# A helical minibinder against a BadM/Rrf2 family regulator

The starting design was a 76-residue minibinder with two helices joined by an acidic loop. Its target was a BadM/Rrf2 family transcriptional regulator from Spirochaeta thermophila, and modelling could not settle where it sat on that protein. Nothing was measured in the lab: all structures and mutation effects were computed.

Target sequence: MKVPAKVRYGLQALVHLALSHGAGPVSVKEIAEQYGISEKFLEGVFSHLRAAGLVLSTKGKGGGYTLRRPPHRITLREVVTAFEPYVIFPLSHEADEGPDAPIWADLEKHIQVWMEGRSLEELVGLVKRRRGILDYTI

Starting design: MNSKISEEKIIEKLEEVMEFLFELLFYAFKDAFFDDEDEDEDDDDGDDEISEEVIEWFETSLEQEFRSFIERLKSQ

A model of the two together, with the target as the first chain:
Amino acid sequence: MKVPAKVRYGLQALVHLALSHGAGPVSVKEIAEQYGISEKFLEGVFSHLRAAGLVLSTKGKGGGYTLRRPPHRITLREVVTAFEPYVIFPLSHEADEGPDAPIWADLEKHIQVWMEGRSLEELVGLVKRRRGILDYTI
Amino acid sequence: MNSKISEEKIIEKLEEVMEFLFELLFYAFKDAFFDDEDEDEDDDDGDDEISEEVIEWFETSLEQEFRSFIERLKSQ
């Protein structure tokens, strides 16, 4: 079971920018070399992320991309909806509008609240522990 | 006592949502950050340590919302 390549590369780009947060813009070439990704394809991914409001571009030498906000202020909901804008609504859209519809809407709201309370920084923390990047003392 | 919807149906739907989030986030995350040893990517064994961390993260954080939702249903 494979997630579309744009989602995978987009998540790689977001996490990479988060790991580099505060160190200035990151070029597409740098990310492409690190993860073995086509620069052309990755440029498309960054264009999508910019349209979704998650990254900013900076032109010129030393330019590239940065996160629009710090990782702790980018919610999991924003990350998920950048790739699949309708992924969160299956409960309310497939309901038969019977007497159970308010319960399904309430369940969907609880899941959305959970996603709003989670951040890109939490995902980055998982990656850092795997890579030993944090102040993780072995 | 007014039973509006069975707890089983709520649990089943929550499991569907968790599975969907795992497919979106976990498999994309695994593909992005898991070191691909070419000799092991064909099998379906359970040597994915990163998947255990992601699963625990989802269960720890999402379970509170799930439990809270169920408790409200039971109080009706």
């Amino acid at each position: 079971m494979k997630v579309p390549a744009k989602v995978r590369y987009g998540l790689q780009a977001l996490v990479h920018l988060a790991l580099s947060h505060g160190a200035g813009p990151v070029s597409v070439k740098e990310i492409a070399e690190q993860y073995g990704i086509s620069e052309k394809f990755l440029e498309g991914v960054f264009s999508h992320l910019r349209a979704a409001g998650l990254v900013l571009s900076t032109k010129g030498k030393g330019g590239g991309y940065t996160l629009r906000r710090p990782p702790h202020r980018i919610t999991l909901r924003e990350v998920v909806t950048a790739f699949e804008p309708y992924v969160i609504f299956p409960l309310s859209h497939e309901a038969d509008e019977g007497p159970d519809a308010p319960i399904w809407a309430d369940l969907e709201k609880h899941i959305q609240v959970w996603m709003e309370g989670r951040s890109l920084e939490e995902l980055v923390g998982l990656v850092k522990r795997r890579r030993g990047i944090l102040d993780y003392t072995i | 006592m007014n039973s509006k919807i069975s707890e089983e149906k709520i649990i089943e739907k929550l499991e569907e949502v968790m599975e969907f989030l795992f497919e979106l986030l976990f498999y994309a995350f695994k593909d992005a950050f898991f070191d691909d040893e070419d000799e092991d990517e064909d099998d379906d064994d359970g040597d994915d340590e990163i998947s255990e961390e992601v699963i625990e993260w989802f269960e720890t954080s999402l379970e509170q919302e799930f439990r809270s939702f169920i408790e409200r249903l039971k109080s009706q």

Each variant was made from, and compared with, the best design up to that point, called the template. Residues belong to the binder unless marked as the target's.

## The middle of helix 1

The first variant was L21F, at a leucine whose contacts could not be assigned. The predicted outcome for engagement of the target was an improvement, and L21F became the template. F21 lay against target L76, I88, W114 and M115. The larger ring probably filled this hydrophobic patch well enough to anchor the helix.

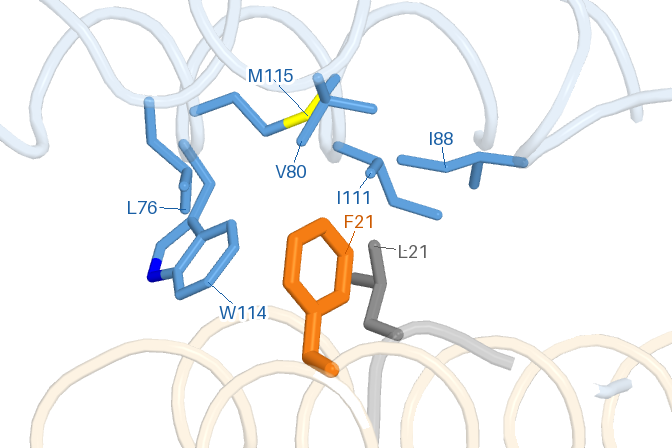
L21F near target L76, I88, W114 and M115, with the old side chain gray, the new one orange and target residues blue. Only one of the repeated predictions is pictured each time, with dashes for its possible hydrogen bonds; the description keeps to bonds found in a majority of the models.

E23Y and Y27H came together. E23 had touched target K2 and V3, hydrogen-bonding to the latter's backbone, while Y27 rested on target R8. Basically, the pair left predicted binding where it was and was not kept. Y23 retained only the contact with target V3, while H27 met target V3 and R8 and made a backbone hydrogen bond to target Q12. Gains and losses may have cancelled.

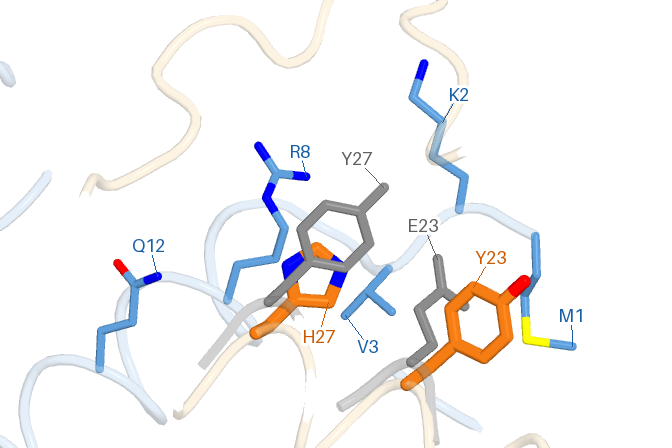
E23Y and Y27H beside target K2, V3, R8 and Q12.

Another variant combined I10V, V17Y, F21S and E65D. I10 had contacted target I103, W104 and L107, V17 target I88 and I111, F21 its hydrophobic patch, and E65 target W114. By the model's reckoning, this was a weaker binder than the template, and it was dropped. It could no longer be placed reliably. Replacing the ring at 21 with a small polar serine was a likely cause, though no mutation was isolated.

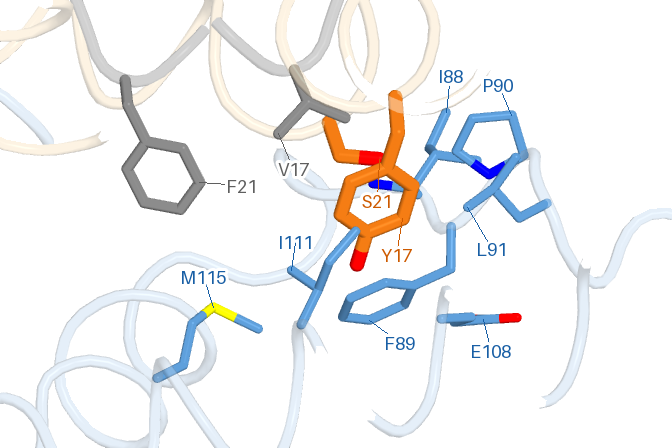
V17Y and F21S near target I88, I111 and M115.

## Helix 2 and the length of helix 1

W57P and E65T both altered helix 2. W57 had lain across target W114, R118, E122, L123 and L126, with a hydrogen bond to target E122, and E65 touched target W114. Put simply, the pair was predicted to make the binder stick more tightly, and it became the template. The pose shifted. P57 had no lasting contact, while T65 met target H110 and W114, with a backbone hydrogen bond to the histidine. K9 gained a salt bridge to target D100, and F21 reached target I111. Losing the bulky tryptophan may have let the helices settle better, but the credit could not be divided.

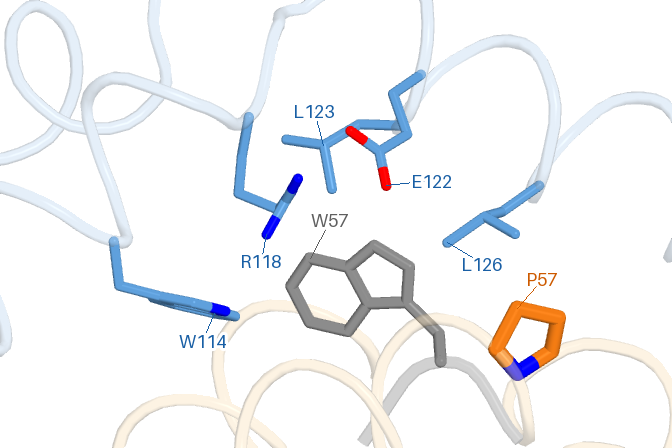
W57P beside target W114, R118, E122, L123 and L126.

K9E reversed the charge of the lysine that paired with target D100 and leaned on target W104. Predicted binding remained comparable, and the template stayed. E9 lost the salt bridge and only grazed target W104, so that ion pair apparently contributed little.

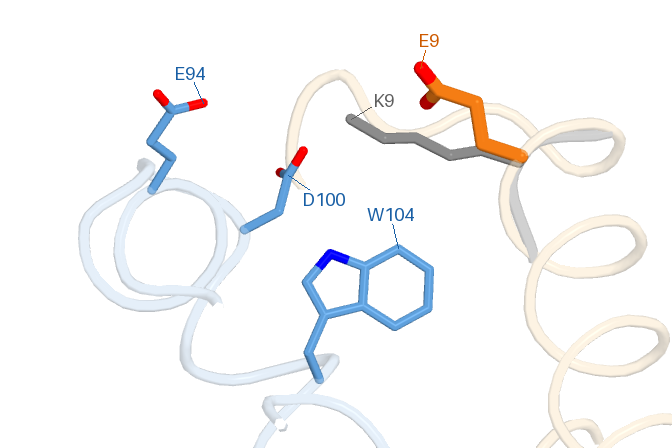
K9E near target E94, D100 and W104.

L24V, F29D, F33R and L62I were made together. L24 had touched target V3 and L11, F29 target L126, V127 and R130, F33 target Y9, Q12, Y35 and I37, and L62 target W114. The computed outcome was a loss, and the set was discarded. In a shifted pose, V24 kept only target L11, D29 formed a salt bridge with target R130, R33 brushed target Q12, and I62 stayed on target W114. L14 lost target L107. The new ion pair probably could not repay the lost hydrophobic packing.

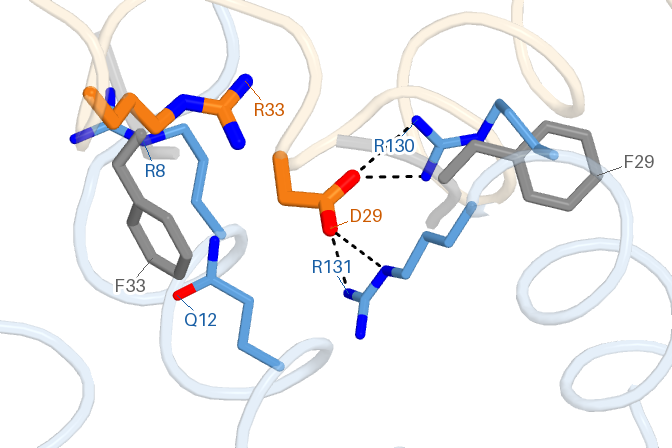
F29D and F33R near target R8, Q12, R130 and R131, with the old binder laid onto the new pose.

F20W enlarged a ring that sat against target M1, V3 and V87. Basically, it pushed predicted binding upward and joined the template. W20 kept those partners and added target P4 and V80. The broader indole likely covered more of the nonpolar surface around the target's N-terminus.

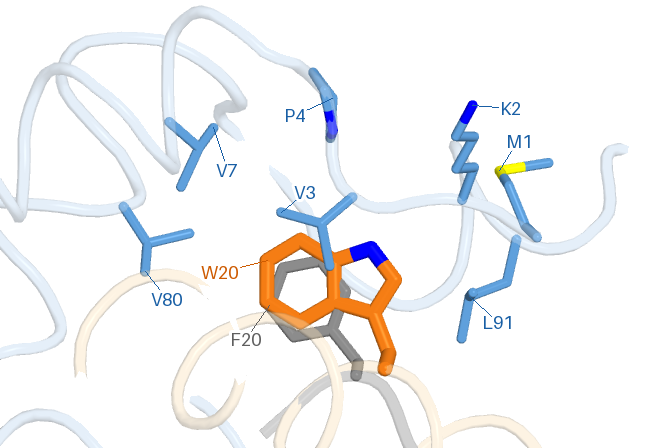
F20W among target M1, V3, P4 and V80.

## The loop and the ends of helix 1

E37G removed a loop side chain that made no consistent contact. By the model's reckoning, the variant was as good a binder as the template, which was retained. G37 also stayed clear of the target, which probably explained the indifference.

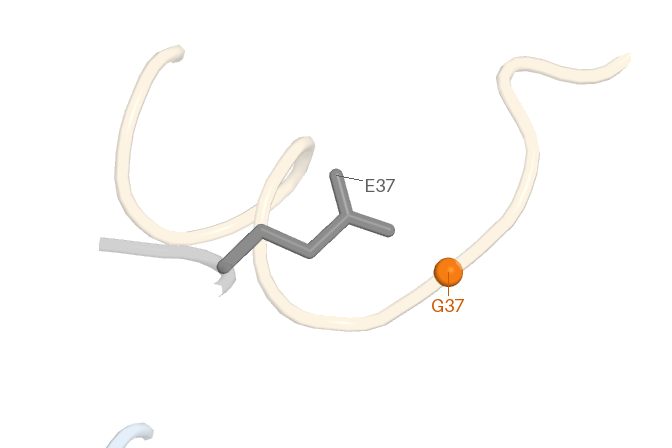
E37G, with the old binder laid onto the new pose and no target residue close enough to draw.

I5W was paired with E16T. I5, just ahead of helix 1, had touched target D100, I103 and W104, whereas E16 had no regular partner. Put simply, the binder was expected to stick less tightly, and neither mutation was kept. W5 held only target I103, and T16 picked up target M1. Tryptophan may have been too bulky to fit where isoleucine had, although E16T could also have contributed.

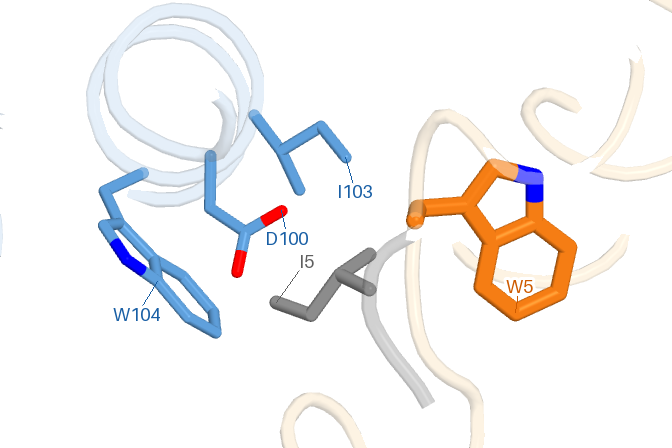
I5W beside target D100, I103 and W104.

One variant carried I5K, I10F, A32Y and D36W. I5 had the same partners as before, I10 grazed target W104, A32 grazed target R131, and D36 was free. Predicted binding deteriorated sharply, and the set was dropped. K5 and W36 made no stable contact, F10 met target I103 and W104, and Y32 lay against target V15, L19 and V127 while hydrogen-bonding to target Y35. Losing the grip at 5 and the contact between L14 and target L107 may have outweighed these additions, but the contacts did not clearly explain so large a fall.

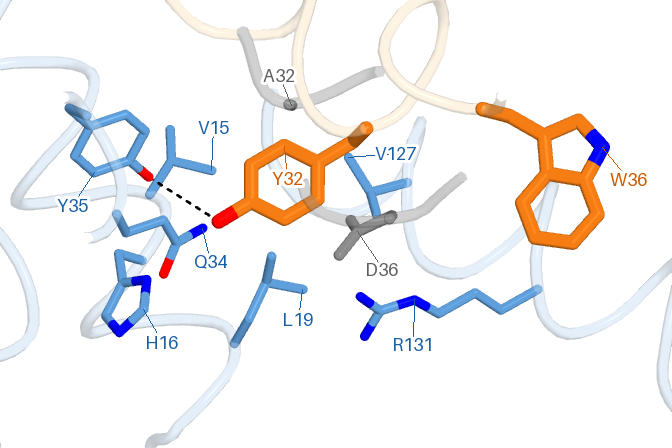
A32Y and D36W near target V15, L19, Y35, V127 and R131.

## The contact faces of both helices

D31F, E37N, F58L and L62F were combined. D31 had touched target Q12 and Y35, hydrogen-bonding to the glutamine, and E37 was free. F58 had rested on target W114, R118 and L123, and L62 on target W114. The modelled outcome was a loss, so the template stood. F31 kept its neighbours without the hydrogen bond, N37 stayed free, and F62 remained on target W114. L58 touched target R118 and L126 but lost target W114 and L123, and the salt bridges from K9 and R72 disappeared. Helix 2 may have seated less well, though no single cause was established.

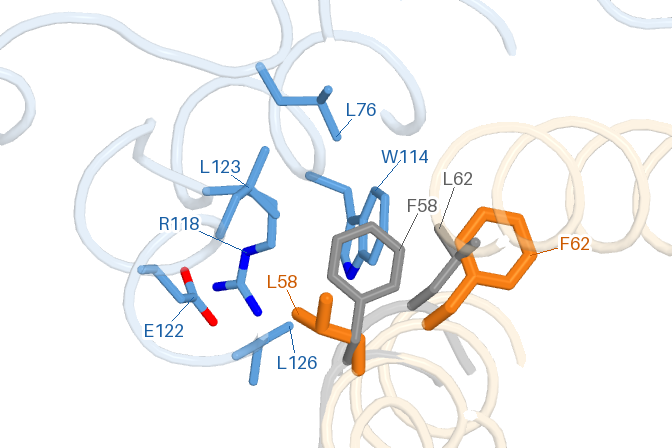
F58L and L62F near target W114, R118, L123 and L126.

L24Y came with D35E. L24 had nestled against target V3, V7 and L11, while D35 skimmed target Q34. Basically, the pair pushed predicted binding downward and was rejected. The pose moved, Y24 met target M1, V3 and V87, and E35 had no partner. W20 and E23 lost target V3, and L14 lost target L107. Since the variant with valine at 24 had also shifted and declined, the site may have suited leucine's size, although neither substitution was tested alone.

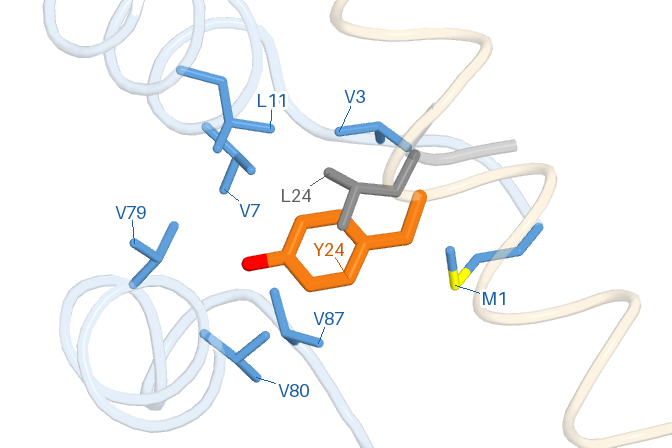
L24Y among target M1, V3, V7, L11 and V87.

## Late helix 1 and the adjoining loop

D40N neutralised a loop residue with no persistent contact. By the model's reckoning, it bound as well as the template, which stayed unchanged. N40 also remained away from the target, so this charge seemed unimportant.

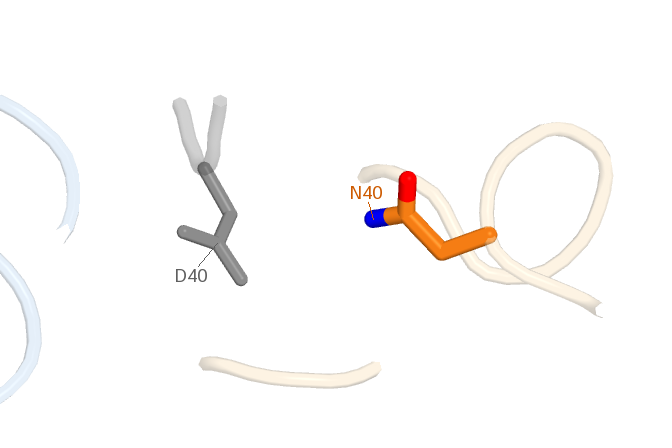
D40N, with the old binder laid onto the new pose and no target residue within drawing range.

E23R and F33L replaced a glutamate touching target V3 and a ring now lying on target R130 and R131. Put simply, the pair was predicted to loosen the binder's hold, and it was not kept. The pose shifted, R23 moved to target M1, and L33 only brushed target R130. L14 and W20 lost target L107 and V3, respectively, and E16 came near the like-charged target E94. This displacement of helix 1 was a plausible cause.

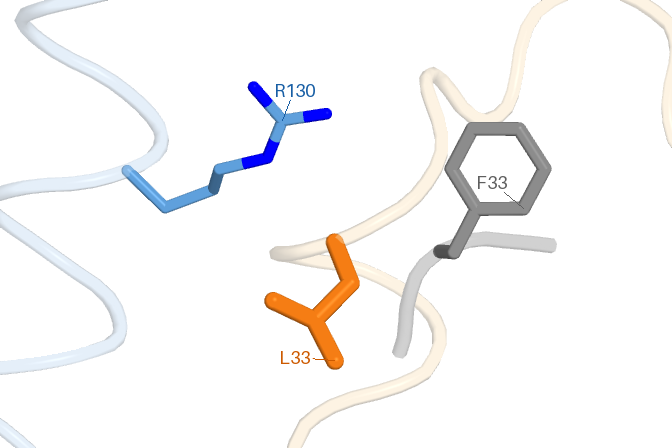
F33L beside target R130, with the old binder laid onto the new pose.

D31V replaced the aspartate that touched target Y35 and hydrogen-bonded to target Q12. Predicted binding remained comparable, and the template was unchanged. V31 kept both neighbours and added target V15, perhaps trading the hydrogen bond for nonpolar contact of similar worth.

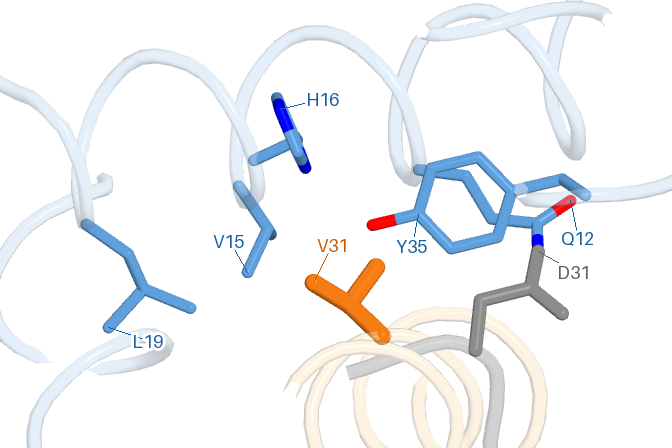
D31V near target Q12, V15 and Y35, with the old binder laid onto the new pose.

F33H put a smaller, polar ring in place of the one against target R130 and R131. The predicted outcome was no change, and it was not adopted. H33 merely grazed target Y35. Phenylalanine was therefore apparently dispensable here, which suggested that the earlier losses involving position 33 owed more to the accompanying mutations.

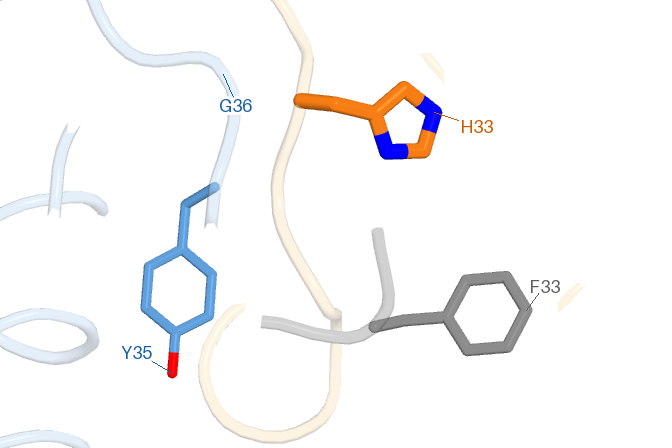
F33H near target Y35 and G36, with the old binder laid onto the new pose.

F29Y, D31V, D36P and D40N formed another variant. F29 had touched target R130, D31 target Q12 and Y35, and the loop aspartates nothing consistently. Basically, the set pushed predicted binding upward and became the template. Y29 contacted target L126 and R130. V31 added target V15 and V127, plus a backbone hydrogen bond to target R131, while P36 skimmed target Q34 and N40 stayed free. D31V and D40N had each been neutral alone, so the gain probably came from F29Y, a loop stiffened by proline, or the combination.

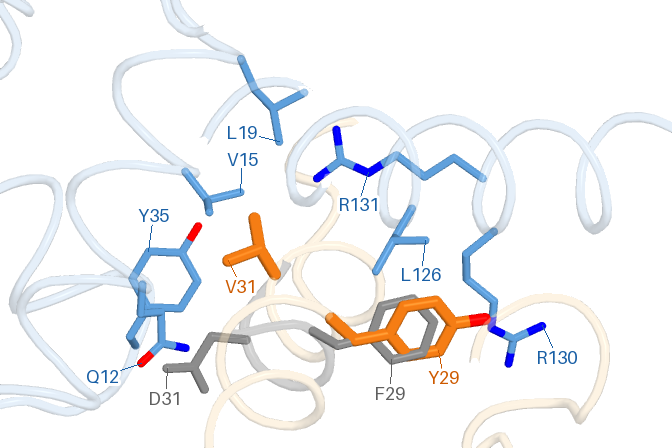
D31V and F29Y near target Q12, V15, Y35, L126, R130 and R131, with the old binder laid onto the new pose.

## The start of helix 2

V54A and I55L changed a valine resting on target L126 and an isoleucine with no regular partner. By the model's reckoning, the variant was a stronger binder than the template and replaced it. Both new residues only brushed target L126, and Y29 gained target V127 as V31 lost it. The contacts offered little explanation, although alanine and leucine generally favor helices more than the beta-branched residues they replaced.

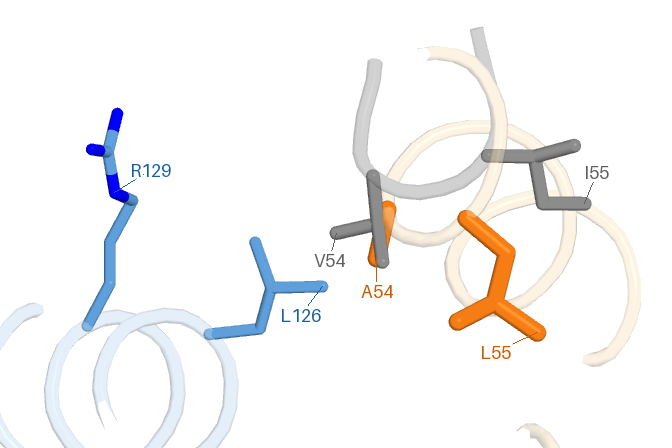
V54A and I55L near target L126 and R129.

## The whole interface

That last variant was the best overall, with a confidently modelled interface and far better predicted binding than the start. It carried F20W, L21F, F29Y, D31V, D36P, D40N, V54A, I55L, W57P and E65T.

Final design: MNSKISEEKIIEKLEEVMEWFFELLFYAYKVAFFDPEDENEDDDDGDDEISEEALEPFETSLEQTFRSFIERLKSQ

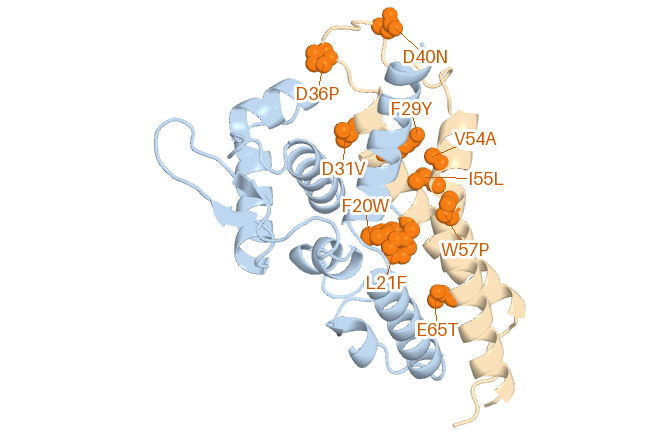
The final complex, with the target pale blue, the binder pale orange and side chains that differ from the start as orange spheres.

The predictions favored a long hydrophobic face on helix 1, centred on large aromatics. The clearest evidence was for phenylalanine at 21, against target L76, I111, W114 and M115, and tryptophan at 20, against the target's N-terminus, V80 and V87. Less directly, they favored aliphatic side chains at 5 by target I103 and W104, at 14 by target L107, and at 24 by target V3, V7 and L11, along with an aromatic at 29 by target L126, V127 and R130. On helix 2, the favored design placed F58 by target R118 and L123, L62 and T65 by target W114, and F69 by target I103 and L107.

The charge at 9, the phenylalanine at 33 and the acidic loop residues at 37 and 40 mattered little to predicted binding. On evidence from combined mutations, the predictions argued against a small polar residue at 21, bulk or charge at 5, resizing L24, an acid at 29, and changes that pulled L14 away from target L107.